Client: The target is ribonuclease VapC from Prosthecobacter: MVLADTNVWVDFLKGKNSDQRLGQMLWAGEIVTHWIVIGELAVGGLANRGQFLSDLRELERVEAATERESLVLIENRKLYGRGIRWNDVQLLASCLIHHVPLWTHDRRLHDAAMELGCAWQG

The starting nanobody is: QVQLVEYGGGSVQAGGYLRLSCVASGSSISDYDLGWYRQAPGKERELVASIFIFGGTYYADSVKGRFTISRDNAKNTVYLQMNSLKPEDTAVYYCAAKGRGRRGYIYWGQGTQVTVSS

The predicted pose of the binder on its target:
């Protein structure tokens, strides 16, 4: 089970990703979602918006880390001053707590996930 | 719950085209992610293309750019347009449906033979 970050979904929906792996993994039931990712996709320009958001809600979900857990992660792992966004930290924290690999196309977030031991390397 | 029947298989020369259709009954295809698999003799069944409820598509690398999956909800039918056919596309093609929120369970059609000769 792998948590796909917002930019992985965006690349898939726009057809810019020559790697068809998200589609394969969606069909196989290997992708989990997160309320942060759902929210970020929801504010974007979506084709077939209602159906897409409904389908995302049907996917298995990683339980979100609390505010406290996310803030503790920032401090203990020194994630400040590195250009990592608050939403990114929440994904990292959720993935660490629930032992779910994080898949992202953002190099900076991927490097942080590698450091923390939760990067999906597939 | 959903029953699937494939049509449109047959024999064709390399470079030709075929259009497969899969007619569903018992449920609306609007409730399913839909896919096409194929199985060549002595090979494992492989996913060729899928179309998700939200409209996104997937294609295996071996068929990308040549095959197109589509659906017509009014006719309760999913299609596979197969262009620029090659002998290695020879297989039994199966229509598949996966319910929303389900993992690992697939409703299958009976299959239709596609044969591509040199």
């Amino acid at each position: 089970m792998v948590l796909a970050d917002t930019n992985v979904w965006v690349d898939f929906l726009k057809g810019k990703n020559s790697d068809q792996r998200l589609g394969q993994m969606l069909w196989a039931g290997e992708i989990v979602t997160h309320w942060i990712v759902i929210g970020e996709l929801a504010v974007g320009g979506l084709a077939n918006r209602g159906q897409f958001l409904s389908d995302l809600r049907e996917l298995e979900r990683v339980e979100a880390a609390t505010e406290r857990e996310s803030l503790v992660l920032i401090e203990n792992r020194k994630l400040y001053g590195r250009g990592i966004r608050w939403n990114d930290v929440q994904l990292l924290a959720s993935c660490l707590i629930h032992h779910v690999p994080l898949w992202t196309h953002d190099r900076r977030l991927h490097d942080a996930a590698m450091e923390l031991g939760c990067a999906w390397q597939g | 719950q959903v029953q699937l029947v494939e049509y449109g298989g047959g024999s064709v020369q390399a470079g030709g085209y075929l259009r497969l259709s899969c007619v569903a009954s018992g449920s609306s295809i609007s409730d399913y992610d839909l896919g096409w698999y194929r199985q060549a003799p002595g090979k494992e069944r492989e996913l060729v293309a899928s179309i998700f409820i939200f409209g996104g598509t997937y294609y295996a690398d071996s068929v990308k750019g040549r095959f197109t999956i589509s659906r017509d909800n009014a006719k309760n039918t999913v299609y596979l347009q197969m262009n620029s056919l090659k002998p290695e596309d020879t297989a039994v093609y199966y229509c598949a449906a996966k319910g929303r929120g389900r993992r690992g369970y697939i409703y299958w059609g009976q299959g239709t033979q596609v044969t591509v000769s040199s």

Consultant: Every structure and binding effect discussed here is a model prediction, not an experimental finding.

Client: Numbering sequentially along each chain, what does T to A at position 57 of the nanobody do?

Consultant: The modelled interface deteriorates. T57, in CDR2, only grazes the target's F12 and Q20, yet with alanine the nanobody has no reliable placement. Those faint contacts hardly explain it, though the branched threonine may support the loop's shape. The starting design remains the current lead.

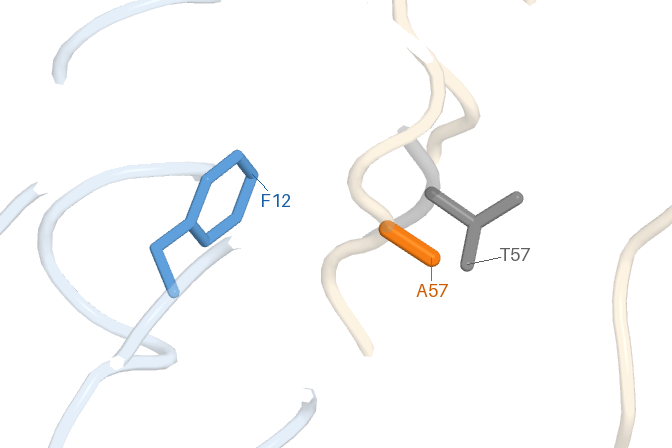
T to A at position 57 beside the target's F12, with the old side chain gray, the new one orange and target residues blue. In every panel, a dashed line is a polar contact in that particular model; a bond that most other predictions lack is treated as absent in the text.

Client: What about A to G at position 96 with G to K at position 101?

Consultant: This variant comes out behind in the prediction. Both positions are in CDR3, where A96 brushes the target's W27 and G101 its E58. Adding one glycine and removing another could change how the loop bends, but the binding position becomes uncertain and neither edit can be singled out.

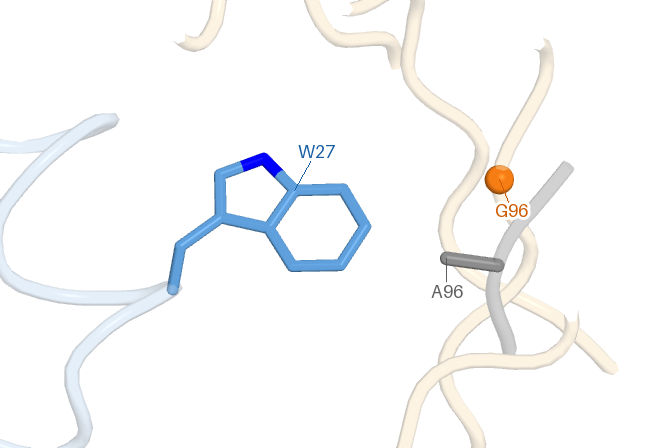
A to G at position 96, with the target's W27.

Client: And L to M at position 34?

Consultant: It is predicted to bind more weakly. L34, in CDR1, has only marginal contact with the target's W27, and the methionine variant finds no dependable fit. The contacts leave this result unexplained.

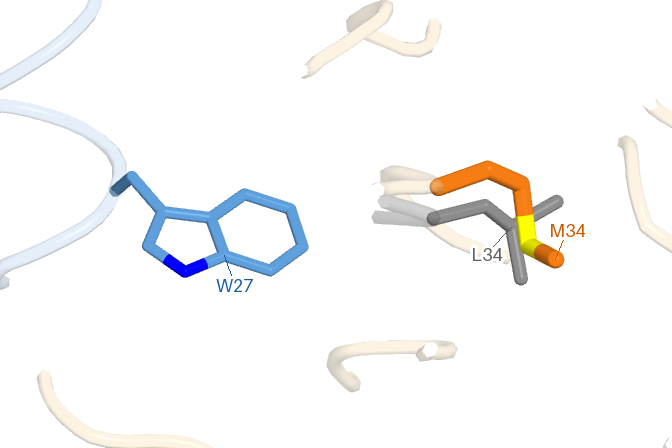
L to M at position 34, near the target's W27.

Client: How does I to L at position 53 fare with F to K at position 54?

Consultant: The modelled interface deteriorates, leaving no clear binding arrangement. In the current lead, CDR2's I53 rests against the target's Q51 and D55. Its neighbor F54 nestles among the target's F12, L13, L26, F52 and D55, with backbone hydrogen bonds to N48 and D55. A charged lysine probably suits that largely oily patch poorly, although the two edits are not separated.

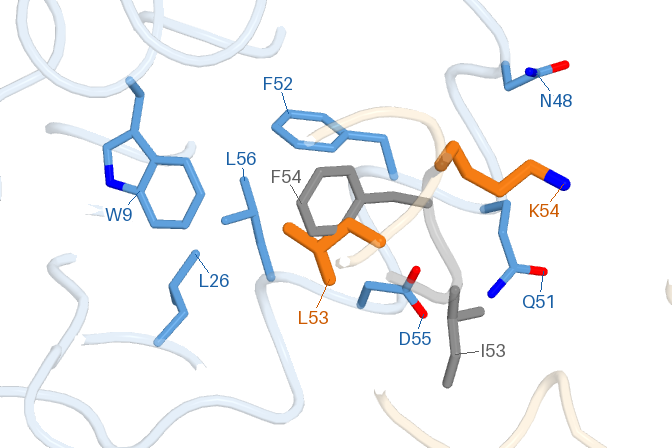
I to L at position 53 and F to K at position 54, among target residues including L26, Q51, F52 and D55.

Client: Suppose we combine L to I at position 34 and R to L at position 103?

Consultant: The pair comes out behind in the prediction. L34 is peripheral, but CDR3's R103 lies against the target's G29, hydrogen bonds to its backbone and forms a salt bridge with E60. A leucine side chain can make neither polar interaction. That may be why the placement becomes doubtful, though isoleucine could contribute too.

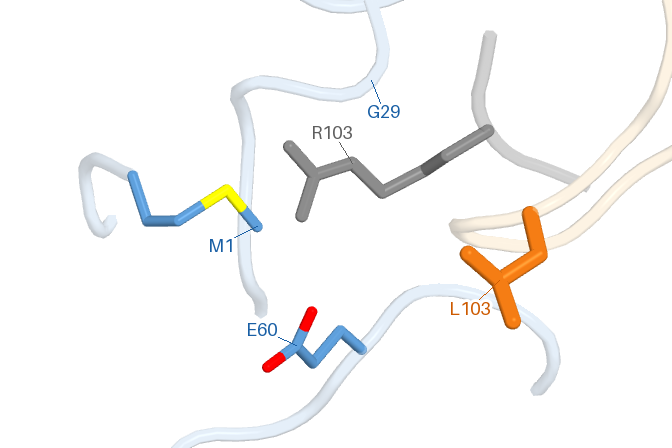
R to L at position 103, overlaid on the earlier design's pose, with the target's M1, G29 and E60.

Client: What happens with I to P at position 106?

Consultant: The modelled interface improves greatly, and this becomes the current lead. I106, in CDR3, just skims the target's W27, and proline makes no lasting target contact. The changes lie elsewhere: the nanobody's R102 gains packing on the target's L26 and a salt bridge with D55, while D55 loses its salt bridge with the nanobody's R100 and its hydrogen bond to the F54 backbone. Proline restricts backbone motion, so it plausibly helps by shaping CDR3.

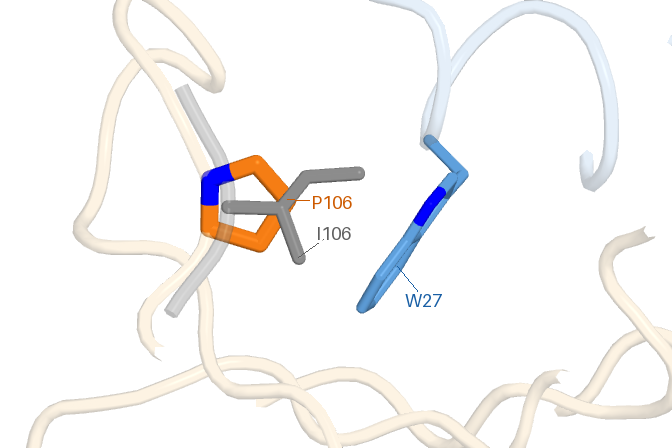
I to P at position 106, with the target's W27.

Client: How about A to S at position 96?

Consultant: Binding is predicted to be much weaker, with no settled position on the target. A96 sits at the fringe of the target's W27, and serine adds a hydroxyl that may lack a partner there. Both this and the earlier glycine variant are consistent with a preference for a small nonpolar side chain.

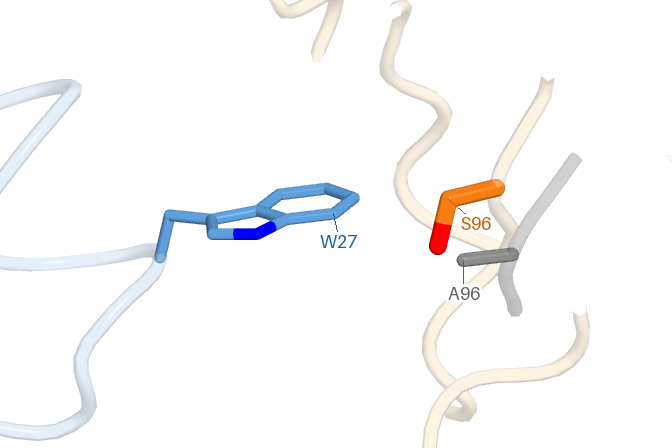
A to S at position 96, beside the target's W27.

Client: What does G to F at position 56 give?

Consultant: It comes out far behind in the prediction. G56, in CDR2, scarcely reaches the target's F12, whereas phenylalanine packs against F12 and L13, and the nanobody's A96 gains contact with W27. However, the nanobody's F52 loses the target's F12, and its F54 loses L13. The new ring seems to compete with aromatics that already serve this patch.

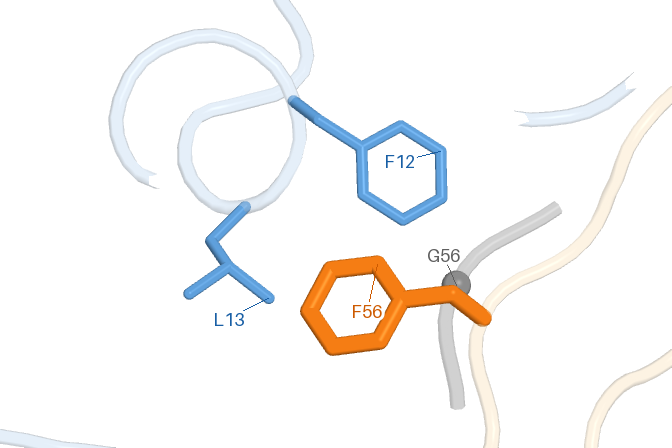
G to F at position 56, with the target's F12 and L13.

Client: And P to A at position 106?

Consultant: The modelled interface deteriorates, so proline stays. Neither residue touches the target consistently, so direct contacts offer no explanation. With proline ahead of both isoleucine and alanine, its backbone constraint looks more important than simply having a smaller side chain.

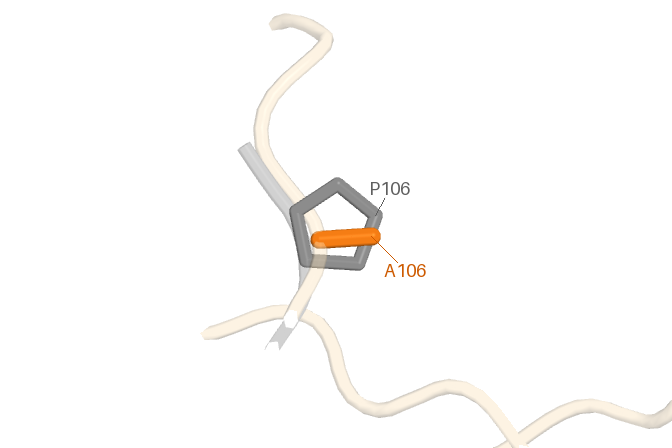
P to A at position 106, with no target residue close enough to be drawn.

Client: What about S to N at position 30, D to S at position 33 and F to I at position 52 together?

Consultant: This variant is predicted to bind much more weakly. In CDR1, S30 grazes the target's Q51, and D33 leans on W27 near the like-charged D55. In CDR2, F52 spans the target's F12, G23, L26 and W27. Losing that broad ring is a plausible cause, but no trustworthy pose emerges and the edits cannot be disentangled.

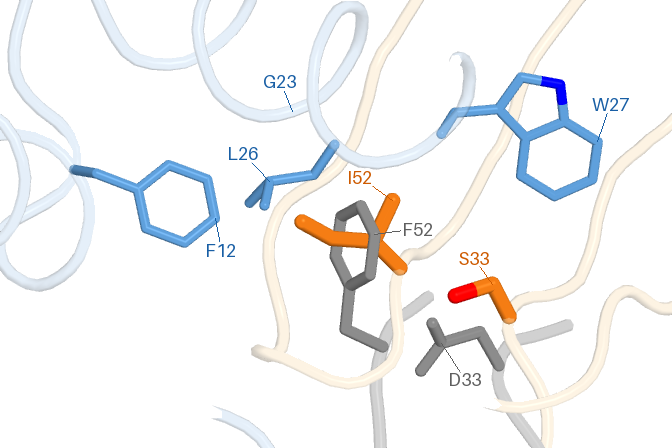
D to S at position 33 and F to I at position 52, with the target's F12, G23, L26 and W27.

Client: How does S to K at position 50 do?

Consultant: The modelled interface deteriorates sharply, and the nanobody's placement becomes unreliable. S50, in CDR2, sits against the target's W27, which also contacts the framework residues Y37 and L47. A long, charged lysine probably cannot fit in such close quarters.

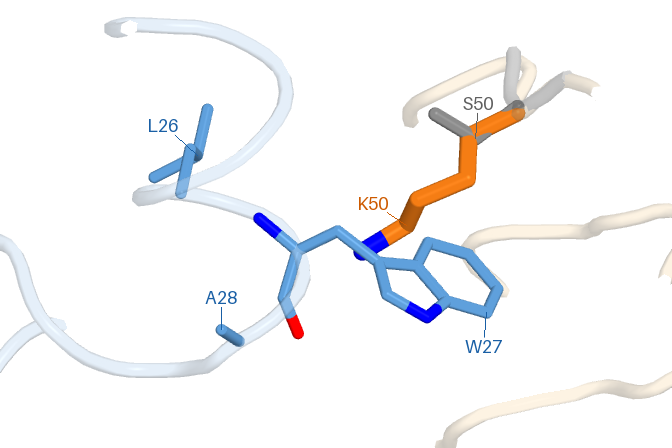
S to K at position 50, overlaid on the earlier design's pose, with the target's L26, W27 and A28.

Client: What follows from I to T at position 53?

Consultant: It comes out ahead in the prediction and becomes the current lead. Threonine keeps isoleucine's packing on the target's Q51 and adds a hydrogen bond to D55, so a smaller side chain with a hydroxyl appears to suit this polar stretch of helix. The nanobody's A96 also gains packing on W27, while its R100 recovers the D55 salt bridge and loses contact with E58.

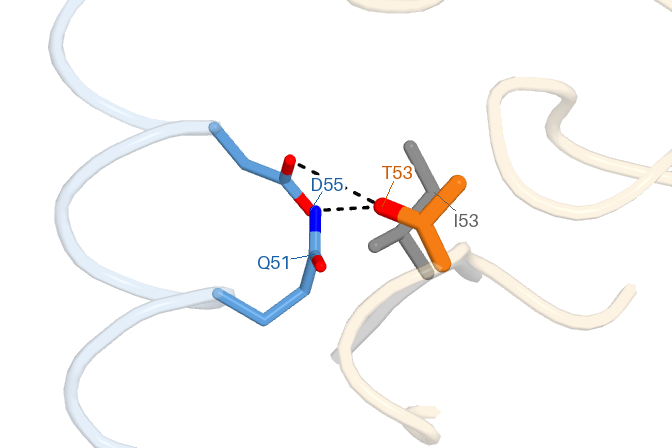
I to T at position 53, with the target's Q51 and D55.

Client: And D to N at position 33 with T to P at position 53?

Consultant: Tighter binding is predicted, and both edits carry forward. N33 keeps the packing on the target's W27 without aspartate's negative charge near D55, which may relieve repulsion. P53 gives up threonine's hydrogen bond but packs on the target's Q51 and D55. The nanobody's R100 adds packing and a salt bridge with E58, although its F52 loses the target's F12 and its F54 loses L26. Neither edit can be credited alone.

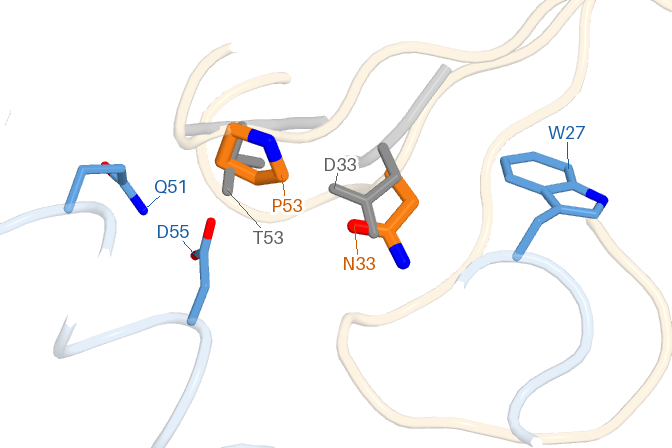
D to N at position 33 and T to P at position 53, with the target's W27, Q51 and D55.

Client: What about N to Y at position 33, L to M at position 34 and G to D at position 99?

Consultant: The modelled interface improves, and all three enter the current lead. Y33 covers the target's L26 as well as W27, a natural setting for an aromatic ring. M34 only brushes W27, as leucine did, and CDR3's position 99 has no persistent target contact before or after. The nanobody's D31 gains a hydrogen bond to Q51, and its F52 and F54 regain F12 and L26, respectively. Tyrosine is the most visible candidate but is not isolated, and methionine alone fared worse in the starting design.

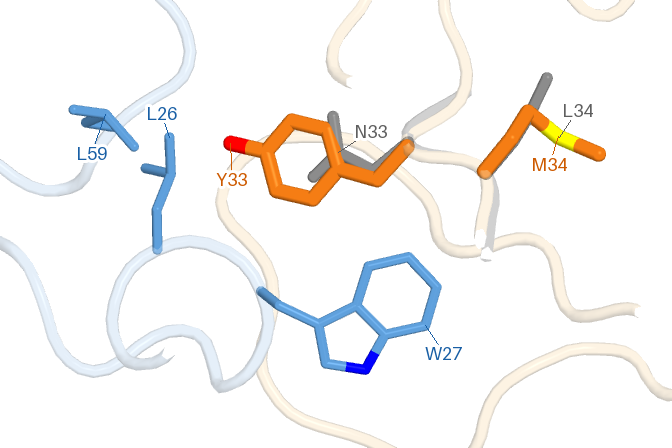
N to Y at position 33 and L to M at position 34, with the target's L26, W27 and L59.

Client: How do F to I at position 52, P to I at position 53 and R to E at position 102 fare?

Consultant: Together they come out far behind in the prediction. The nanobody's I52 keeps the target's F12, G23 and L26 but loses W27. I53 keeps D55 while trading Q51 for the target's W9 and F52. Position 102 stays peripheral, with arginine grazing G29 and glutamate grazing W27, A28 and G29. The nanobody's F54 gains packing on N48 but loses F12 and L26, and its D31 loses the bond to Q51. CDR2 seems to sit less well, though no single edit can take the blame.

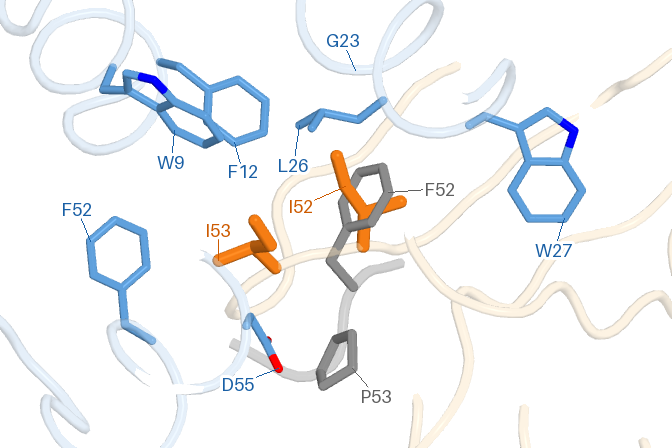
F to I at position 52 and P to I at position 53, among target residues including W9, F12, L26, W27 and D55.

Client: And P to I at position 53 by itself?

Consultant: It is predicted to bind much more weakly. Isoleucine keeps the target's Q51 but loses D55, which instead packs against and hydrogen bonds to the nanobody's Y33. Three hydrogen bonds disappear, from the nanobody's D31, F54 backbone and R100 to the target's Q51, D55 and S54, respectively. The bulkier residue may unsettle this polar network, which would also fit threonine's earlier advantage over isoleucine.

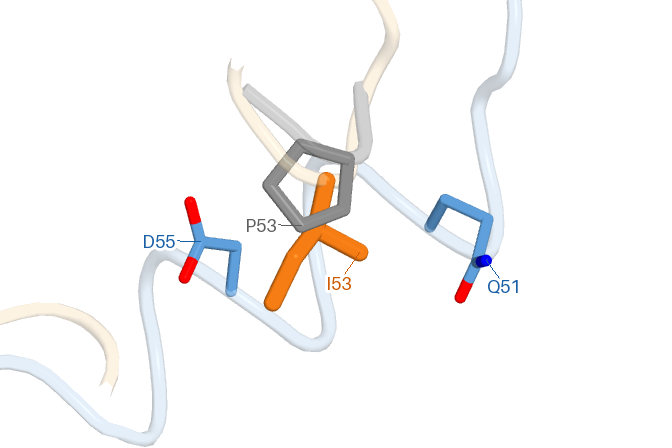
P to I at position 53, between the target's Q51 and D55.

Client: Which design is best overall?

Consultant: The current lead, with Y33, M34, P53, D99 and P106, comes out far ahead of the start in the prediction and has a confidently modelled interface. Its sequence is: QVQLVEYGGGSVQAGGYLRLSCVASGSSISDYYMGWYRQAPGKERELVASIFPFGGTYYADSVKGRFTISRDNAKNTVYLQMNSLKPEDTAVYYCAAKDRGRRGYPYWGQGTQVTVSS

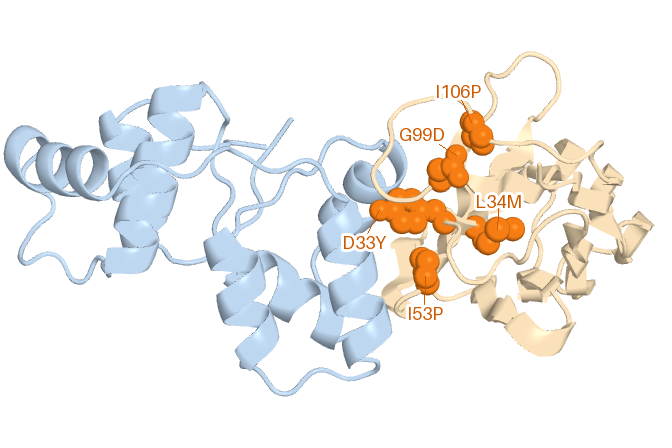
The whole final complex, with the target pale blue, the nanobody pale orange and side chains that differ from the start as orange spheres.

Client: What does this target want from a binder?

Consultant: The predictions favor enclosing the target's W27 with the nanobody's Y33, Y37, L47, F52 and K98, while keeping S50 and A96 small. They favor aromatic rings at nanobody positions 52 and 54 for the hydrophobic patch around the target's F12, L13 and L26, with glycine at 56 leaving them room. The nanobody's Y58, Y59 and K64 extend the interface around the target's Q20.

Along the target's polar helix from Q51 to E58, the predictions favor a compact residue at nanobody position 53 and a hydrogen bond from D31 to Q51. They also favor keeping the nanobody's positive R100 against the target's D55 and E58, and a proline at 106 that probably shapes CDR3.

The edits to avoid, on these predictions, are lysine at nanobody position 50, serine at 96, a large ring at 56, alanine at 57 or 106, and a return to isoleucine at 53. Replacing the ring at 52 or 54 also looks risky, although that evidence comes only from combined edits.